The starting design is an 86-residue minibinder against an MmcQ/YjbR family DNA-binding protein from Pandoraea.

Target: MPSSVQNSLLWVFEPFERNETYLRKRMFGSEAAYVNGRQCLAVIDRDAPWDGLLVCTSHEHHRSLMEEMPALRPHPVLGKWLYVPQSDVAFDAVAKRLAALVVAGDPRIGIEPKPRKPRAAAHKRPRKLPA

Starting binder: MKLSKKNEKLLEKVKKMLEKVVKSGEYSKFKWTRKESDEYIDLEMDLNHDLDNPDFSKEDKKELREAIDSVIELRRLIYEEGKKQQ

Predicted starting complex, target first:
């Protein structure tokens, strides 16, 4: 069932659709792909100059990823992540290559979300005033 | 519902920082430090993960979504106005 708002860049995630671990979530005003429990990529199809593809990674992987895909650059606001704008002539090729790396389990791509903790039994109690 | 104490403090810190930029009107001079940007990314990942937490009520998730959206809109405003000032 499509959502009420369609993201035109969701085709980037098509290689993940056969993977049982693939989940898609809304993230940063975008659509994010999780594979094997890691947030790997996000796509934003509106609001230039934000439109494009985010690579969820860490600073130590920037050099090797940018050498492999020179169109990638640190995102101007989310600088820990790499970015290629939709308007870049290399966008389609970079997006397909990134998706293939995610499918292959490349350790440079993907951030594990914090593990959920069970809610404590006291989560609903009212706060008591000091005496 | 209730965010972790760390995330509540960080969300408030981020909101204050962005509101200060808006109050000053000096959008093009604003730059995230590396530490600020990294902390913000981690915060938004945690908050978006919380949106999928089955222990949160529908009302808690709505409130959390609104908080996330307000920060996103401030970020976008600052960036867009900063481009106009360049």
């Amino acid at each position: 069932m499509p959502s009420s708002v369609q993201n035109s860049l969701l085709w980037v995630f098509e290689p993940f659709e056969r993977n049982e671990t693939y989940l898609r979530k809304r993230m940063f005003g975008s659509e994010a792909a999780y594979v094997n429990g890691r947030q790997c990529l996000a796509v934003i199809d509106r609001d230039a100059p934000w439109d494009g593809l985010l690579v969820c990674t860490s600073h130590e992987h920037h050099r090797s990823l940018m050498e492999e895909m020179p169109a990638l650059r640190p995102h101007p606001v989310l600088g820990k992540w790499l970015y290629v704008p939709q308007s870049d002539v290399a966008f389609d090729a970079v997006a397909k290559r990134l998706a293939a790396l995610v499918v292959a389990g490349d350790p440079r791509i993907g951030i594990e979300p914090k593990p959920r903790k069970p809610r404590a039994a006291a989560h609903k109690r009212p706060r008591k005033l000091p005496a | 519902m209730k965010l972790s104490k760390k995330n509540e403090k960080l969300l408030e810190k981020v909101k204050k920082m962005l509101e200060k930029v808006v109050k000053s009107g000096e959008y093009s001079k604003f730059k995230w430090t590396r530490k600020e940007s990294d902390e913000y990314i981690d915060l938004e990942m945690d908050l978006n993960h919380d949106l999928d937490n089955p222990d949160f009520s529908k009302e808690d998730k709505k409130e959390l979504r609104e908080a996330i959206d307000s920060v996103i809109e401030l970020r976008r405003l600052i960036y867009e106005e900063g481009k106009k000032q360049q």

Most of the contact comes from binder helix 2. Its I41 rests on target L78, K80 and W81, and its M45 on target Q39, W81 and I111. Around them, binder D42 and D52 form salt bridges with target K80 and K25, while binder R34 and D38 hydrogen-bond to target H59. Helix 3 lies alongside, with Y79 against target P49, W50, P76 and V77. All structures and outcomes here are computed, and none has been checked by experiment.

## Variant 1: I72V/E80D

In binder helix 3, I72 packs against target F28, and E80 has no lasting partner. Predicted affinity is higher, so this variant becomes the current lead. The pose shifts: V72 has no steady contact, while D80 hydrogen-bonds to target W50. The shorter acid may be better placed to meet the indole NH, though the two edits cannot be separated.

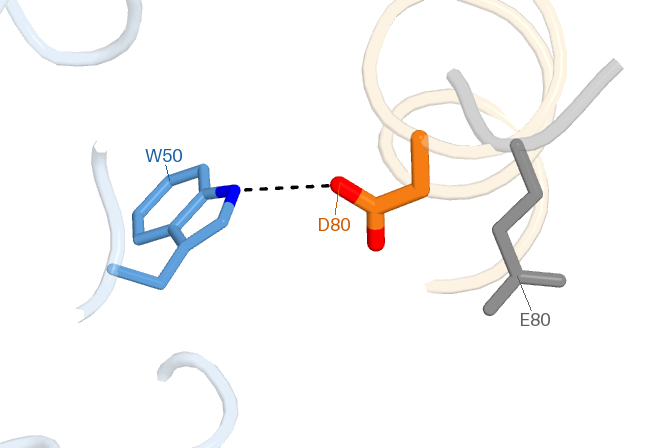
E80D near target W50, with the old binder laid onto the new pose; in close-ups the old side chain is gray, the new one orange and target residues blue. These views use one predicted model apiece and draw its polar contacts as dashes; some don't hold up in repeat predictions, and the text doesn't count them.

## Variant 2: I41S/E44M

Both edits fall in helix 2, where I41 sits on target L78, K80 and W81 and E44 leans on target F28. Predicted affinity is far lower, and no reliable pose emerges. A small, polar serine could leave the I41 patch uncovered, but this pair alone cannot assign the loss.

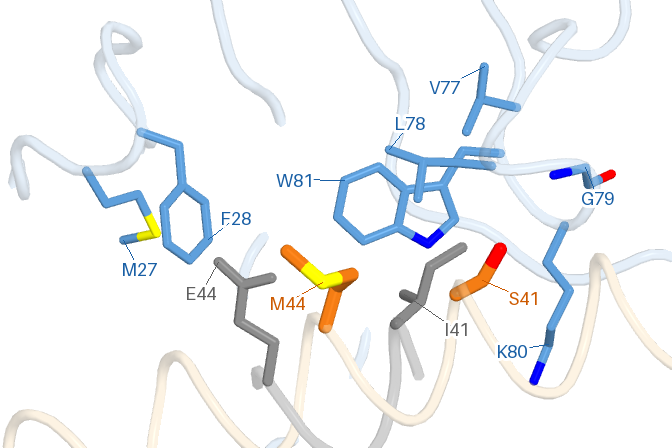
I41S/E44M with target M27, F28, V77, L78, K80 and W81.

## Variant 3: I41V/R75K

These conservative edits trim I41 over target L78, K80 and W81 and replace helix 3's R75, which lies against target V77. The result is much lower predicted affinity. The binder has no convincing placement, suggesting that at least one site depends on exact shape as well as chemical class.

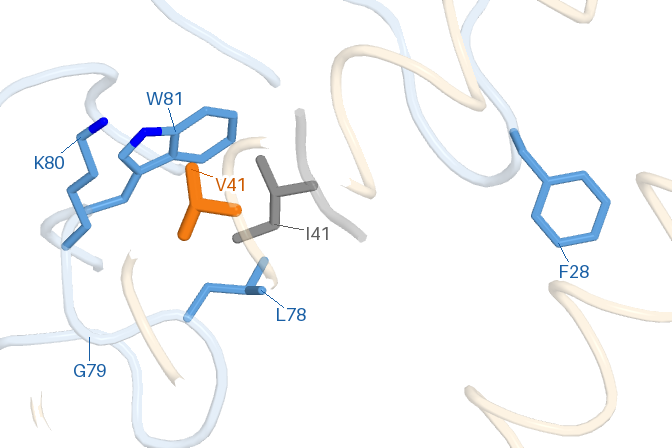
I41V with target F28, L78, G79, K80 and W81.

## Variant 4: F56L/Y79M

Binder F56, in a loop, touches target R116, and Y79 touches target V77. Predicted affinity falls. In a shifted pose, L56 loses the arginine, while M79 keeps V77 and adds target W50. Both edits remove an aromatic ring, and the flexible replacements may offer less useful packing surface.

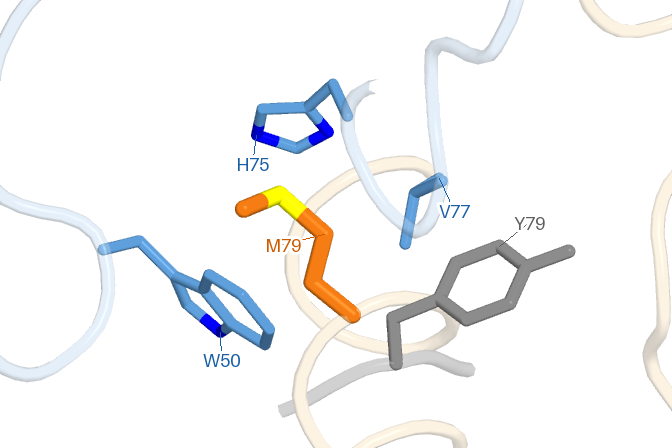
Y79M with target W50, H75 and V77, the old binder laid onto the new pose.

## Variant 5: R34E/I41D

Two acids enter helix 2, replacing R34, which hydrogen-bonds to target H59, and I41 on the target's L78/K80/W81 patch. Predicted affinity is far lower, with no dependable pose. Burying aspartate against leucine and tryptophan would be costly even with a lysine nearby, although the charge reversal at 34 may contribute.

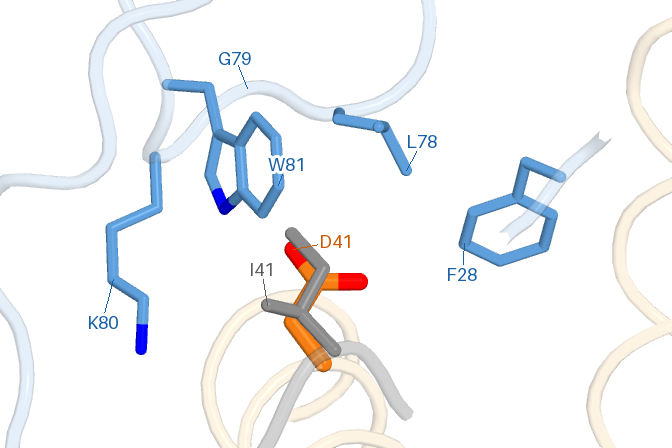
I41D with target F28, L78, G79, K80 and W81.

## Variant 6: N48D/D52M

Further along helix 2, N48 rests against target M27, and D52 pairs with target K25. This variant has lower predicted affinity. D48 still touches M27, but M52 trades the salt bridge for packing on target Y34. The pose moves and several hydrogen bonds disappear, including binder R34's to target H59. The new packing apparently does not repay these polar losses.

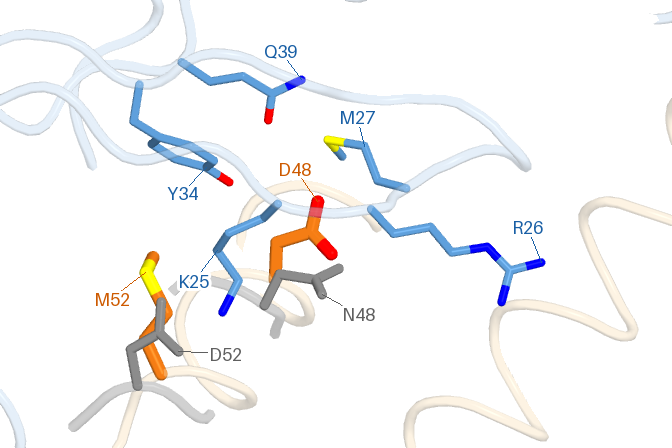
N48D/D52M with target K25, R26, M27, Y34 and Q39.

## Variant 7: R34Q

This single edit replaces the arginine that packs against and hydrogen-bonds to target H59. Predicted affinity rises, and R34Q joins the current lead. Glutamine makes the same kinds of contact, so the contacts do not explain the gain. Shedding a positive charge near target K80 may help.

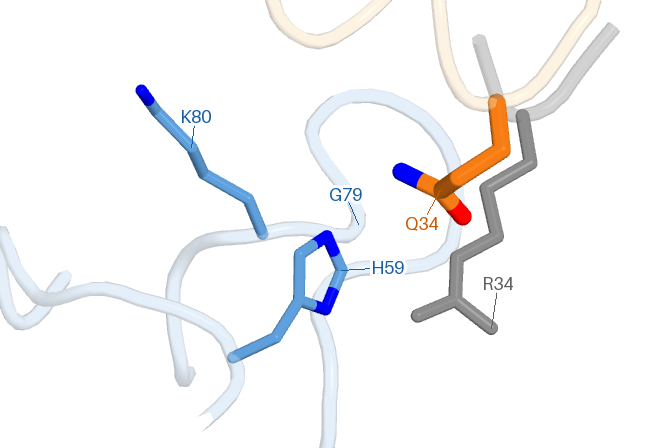
R34Q with target H59, G79 and K80.

## Variant 8: R75L

Binder R75 lies against target V77 and here changes alone. The edit leaves predicted affinity much lower. L75 meets target F28 instead, and the binder shifts, breaking its E44 contacts with target F28 and its N48 contact with target M27. Arginine's long reach may help hold the helices in register, which a short, branched side chain cannot do.

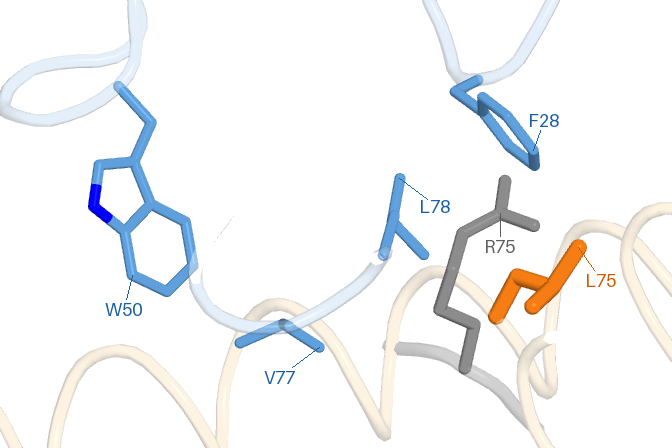
R75L with target F28, W50, V77 and L78.

## Variant 9: E44D/R75Y

In the current lead, E44 packs on target F28 and hydrogen-bonds to its backbone, while R75 contacts target V77. Predicted affinity drops sharply, and the pose is unresolved. Aspartate may be too short to reach F28, and a rigid ring may not fit where arginine bends. Either could be enough.

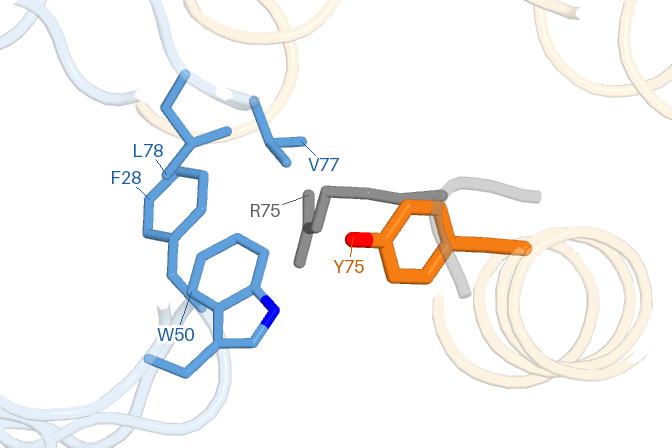
R75Y with target F28, W50, V77 and L78, laid onto the earlier design's pose.

## Variant 10: I41L/H49K

Binder I41 now touches target F28 as well as L78, K80 and W81, and binder H49 rests on target P113 and P115. Predicted affinity comes out far lower, without a credible pose. Leucine keeps the volume but moves the branch point, and lysine brings positive charge toward a basic stretch of the target. Both are plausible causes.

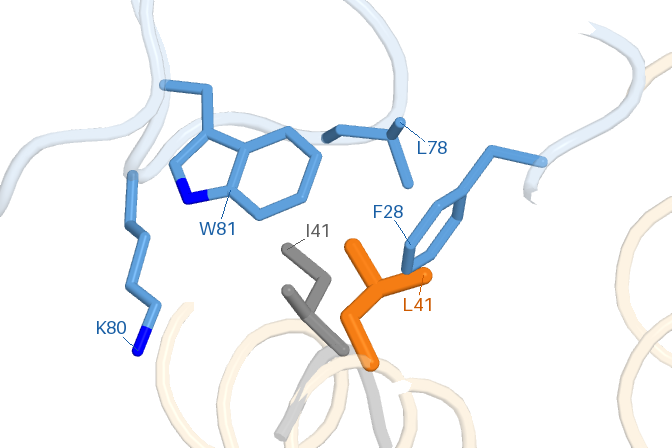
I41L with target F28, L78, K80 and W81, laid onto the earlier design's pose.

## Variant 11: E44M/D50E

Binder E44 contacts the ring and backbone of target F28, while D50 only grazes target R116. With higher predicted affinity, this pair is carried into the current lead. M44 keeps the F28 packing, and E50 still just brushes R116. As the pose adjusts, binder Y40 settles on target F28 and L78, and binder N48 hydrogen-bonds to the backbone of target R26.

Methionine plausibly suits the aromatic surface, though neither edit is tested alone. Its acceptance here points to I41S as the likelier problem in variant 2.

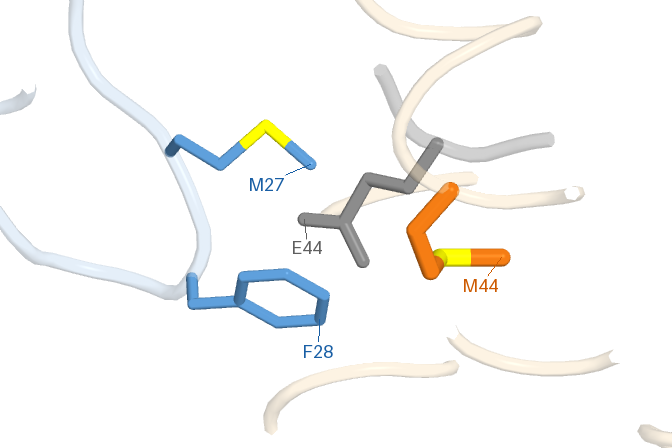
E44M with target M27 and F28.

## Variant 12: D42N/M45F

Binder D42 forms the salt bridge to target K80, and M45 fits among target M27, Q39, W81 and I111. Predicted affinity is much lower. No pose can be trusted, so the cause is uncertain: asparagine removes the charge pairing, and phenylalanine may be too rigid for a site that methionine can mold to.

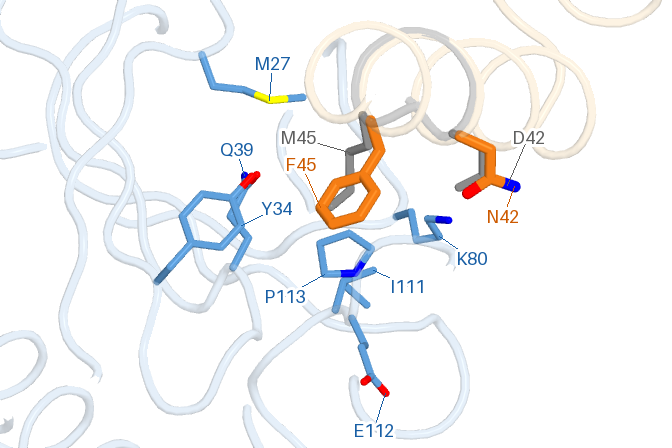
D42N/M45F with target M27, Y34, Q39, K80 and I111, laid onto the earlier design's pose.

## Variant 13: Q34E/Y40P

Binder Q34 touches target H59, and Y40 covers target F28 and L78. A large fall in predicted affinity follows, with no well-defined pose. Proline removes the aromatic contact and probably distorts helix 2. Glutamate at 34 again arrives with a disruptive partner, so its own effect stays unknown.

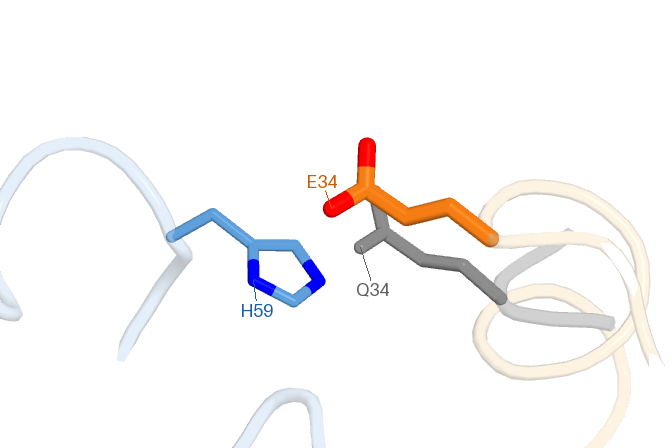
Q34E with target H59.

## Variant 14: K23N/D55E

Neither K23 in binder helix 1 nor D55 in a loop holds a steady contact with the target. Predicted affinity is essentially unchanged, and the current lead stays. The new residues also lack partners, as expected of peripheral sites. Binder H49 loses its hydrogen bond to the target K114 backbone at no evident cost.

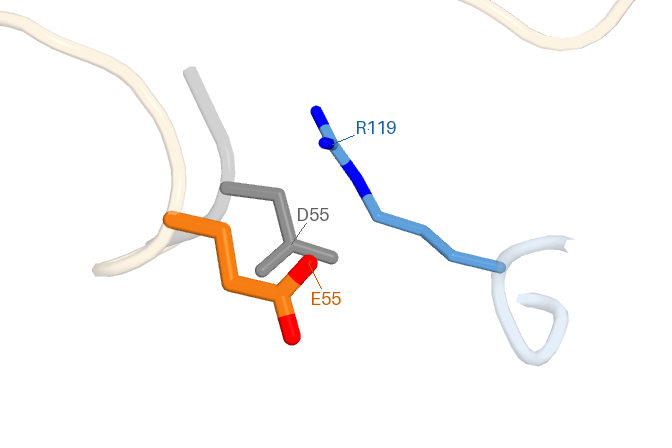
D55E with target R119.

## Variant 15: D42Y/D69T

Both acids form salt bridges: binder D42 with target K80, and helix 3's D69 with target R26. Predicted affinity is far lower. The binder adopts a different pose in which neither new residue has a stable contact. These charge pairs may orient the two helices, though tyrosine's bulk could also displace them.

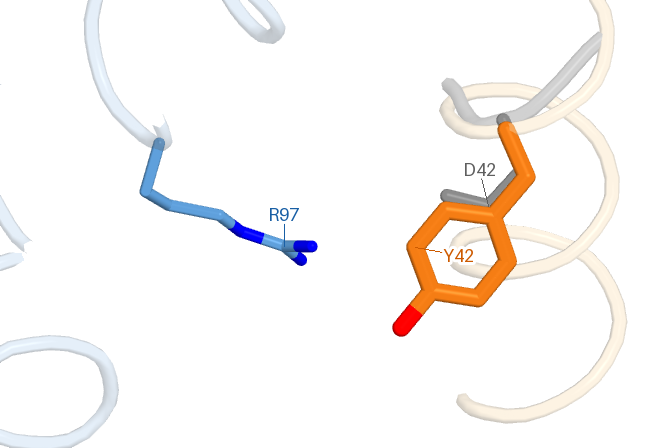
D42Y with target R97, the old binder laid onto the new pose.

## Variant 16: N53Q/D80S

Binder N53 touches target R116 from a loop, and D80 hydrogen-bonds to target W50. Together the edits give lower predicted affinity. Neither replacement keeps its contact. Binder Y79 also leaves target W50, and binder H49 loses hydrogen bonds to target K114 and R116, suggesting that both ends of the interface loosen.

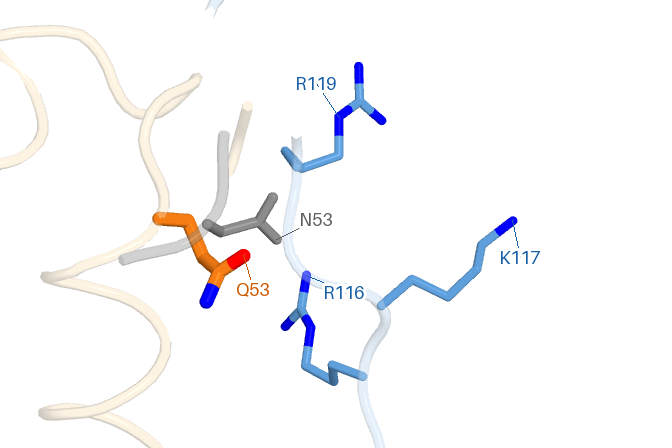
N53Q with target R116, K117 and R119.

## Variant 17: R76E

Binder R76 packs on target W50 and R46, placing like charges close together. Reversing its charge leaves predicted affinity about the same, and the edit is not kept. E76 retains W50 and forms a salt bridge with R46, but binder E73 loses its own bridge to that arginine. One charge pair seems simply to replace another.

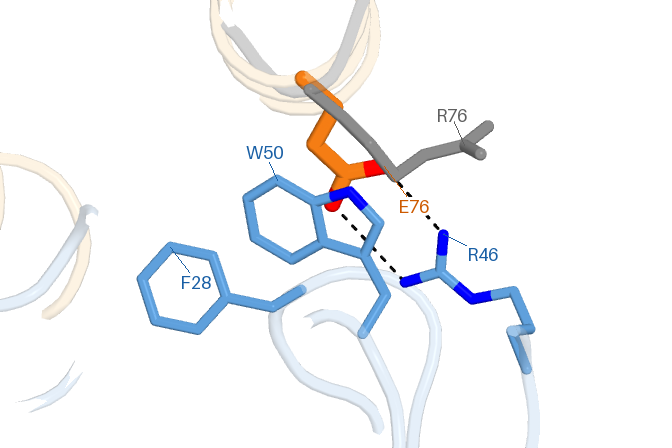
R76E with target F28, R46 and W50.

## Variant 18: E50L

Binder E50, in helix 2, makes only glancing contact with target R116. Predicted affinity is far lower with leucine. L50 has no steady partner, the pose shifts, and binder H49 and N53 lose interactions with R116. An acid here may help retain the target's basic segment, though the faint direct contact hardly explains so large a loss.

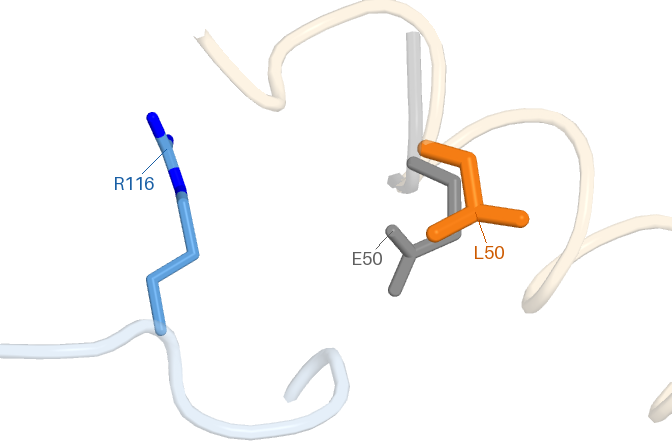
E50L with target R116.

## What the target wants

The best design is variant 11, carrying R34Q/E44M/D50E/I72V/E80D. Its predicted affinity is much higher than the start's, and its interface is modelled with confidence.

Final binder: MKLSKKNEKLLEKVKKMLEKVVKSGEYSKFKWTQKESDEYIDLMMDLNHELDNPDFSKEDKKELREAIDSVVELRRLIYDEGKKQQ

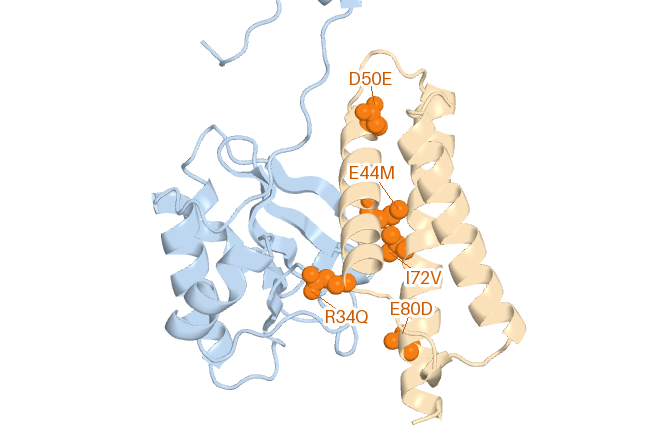
The final complex, with the target pale blue, the binder pale orange and side chains that differ from the start as orange spheres.

The predictions favor a closely fitted nonpolar face on binder helix 2: I41 on target L78, K80 and W81, M45 among target M27, Q39, W81 and I111, and Y40 and M44 over target F28. Every variant replacing I41 has far lower predicted affinity, even with valine or leucine, although each includes a second edit. On helix 3, they favor R75 against target V77 and an aromatic residue at 79 beside target P49 and W50.

Around this core, the predictions favor binder acids at 42, 52 and 69, facing target K80, K25 and R26, and at 50, near target R116. Neutral Q34 suits target H59, N48 meets the target R26 backbone, and D80 reaches target W50. Binder positions 23, 55 and 76 tolerate the edits tried. The clearest things to avoid are leucine at 50 or 75, each costly alone. Paired edits also argue against reshaping the core, putting proline in helix 2 and giving up salt bridges to the target's basic residues.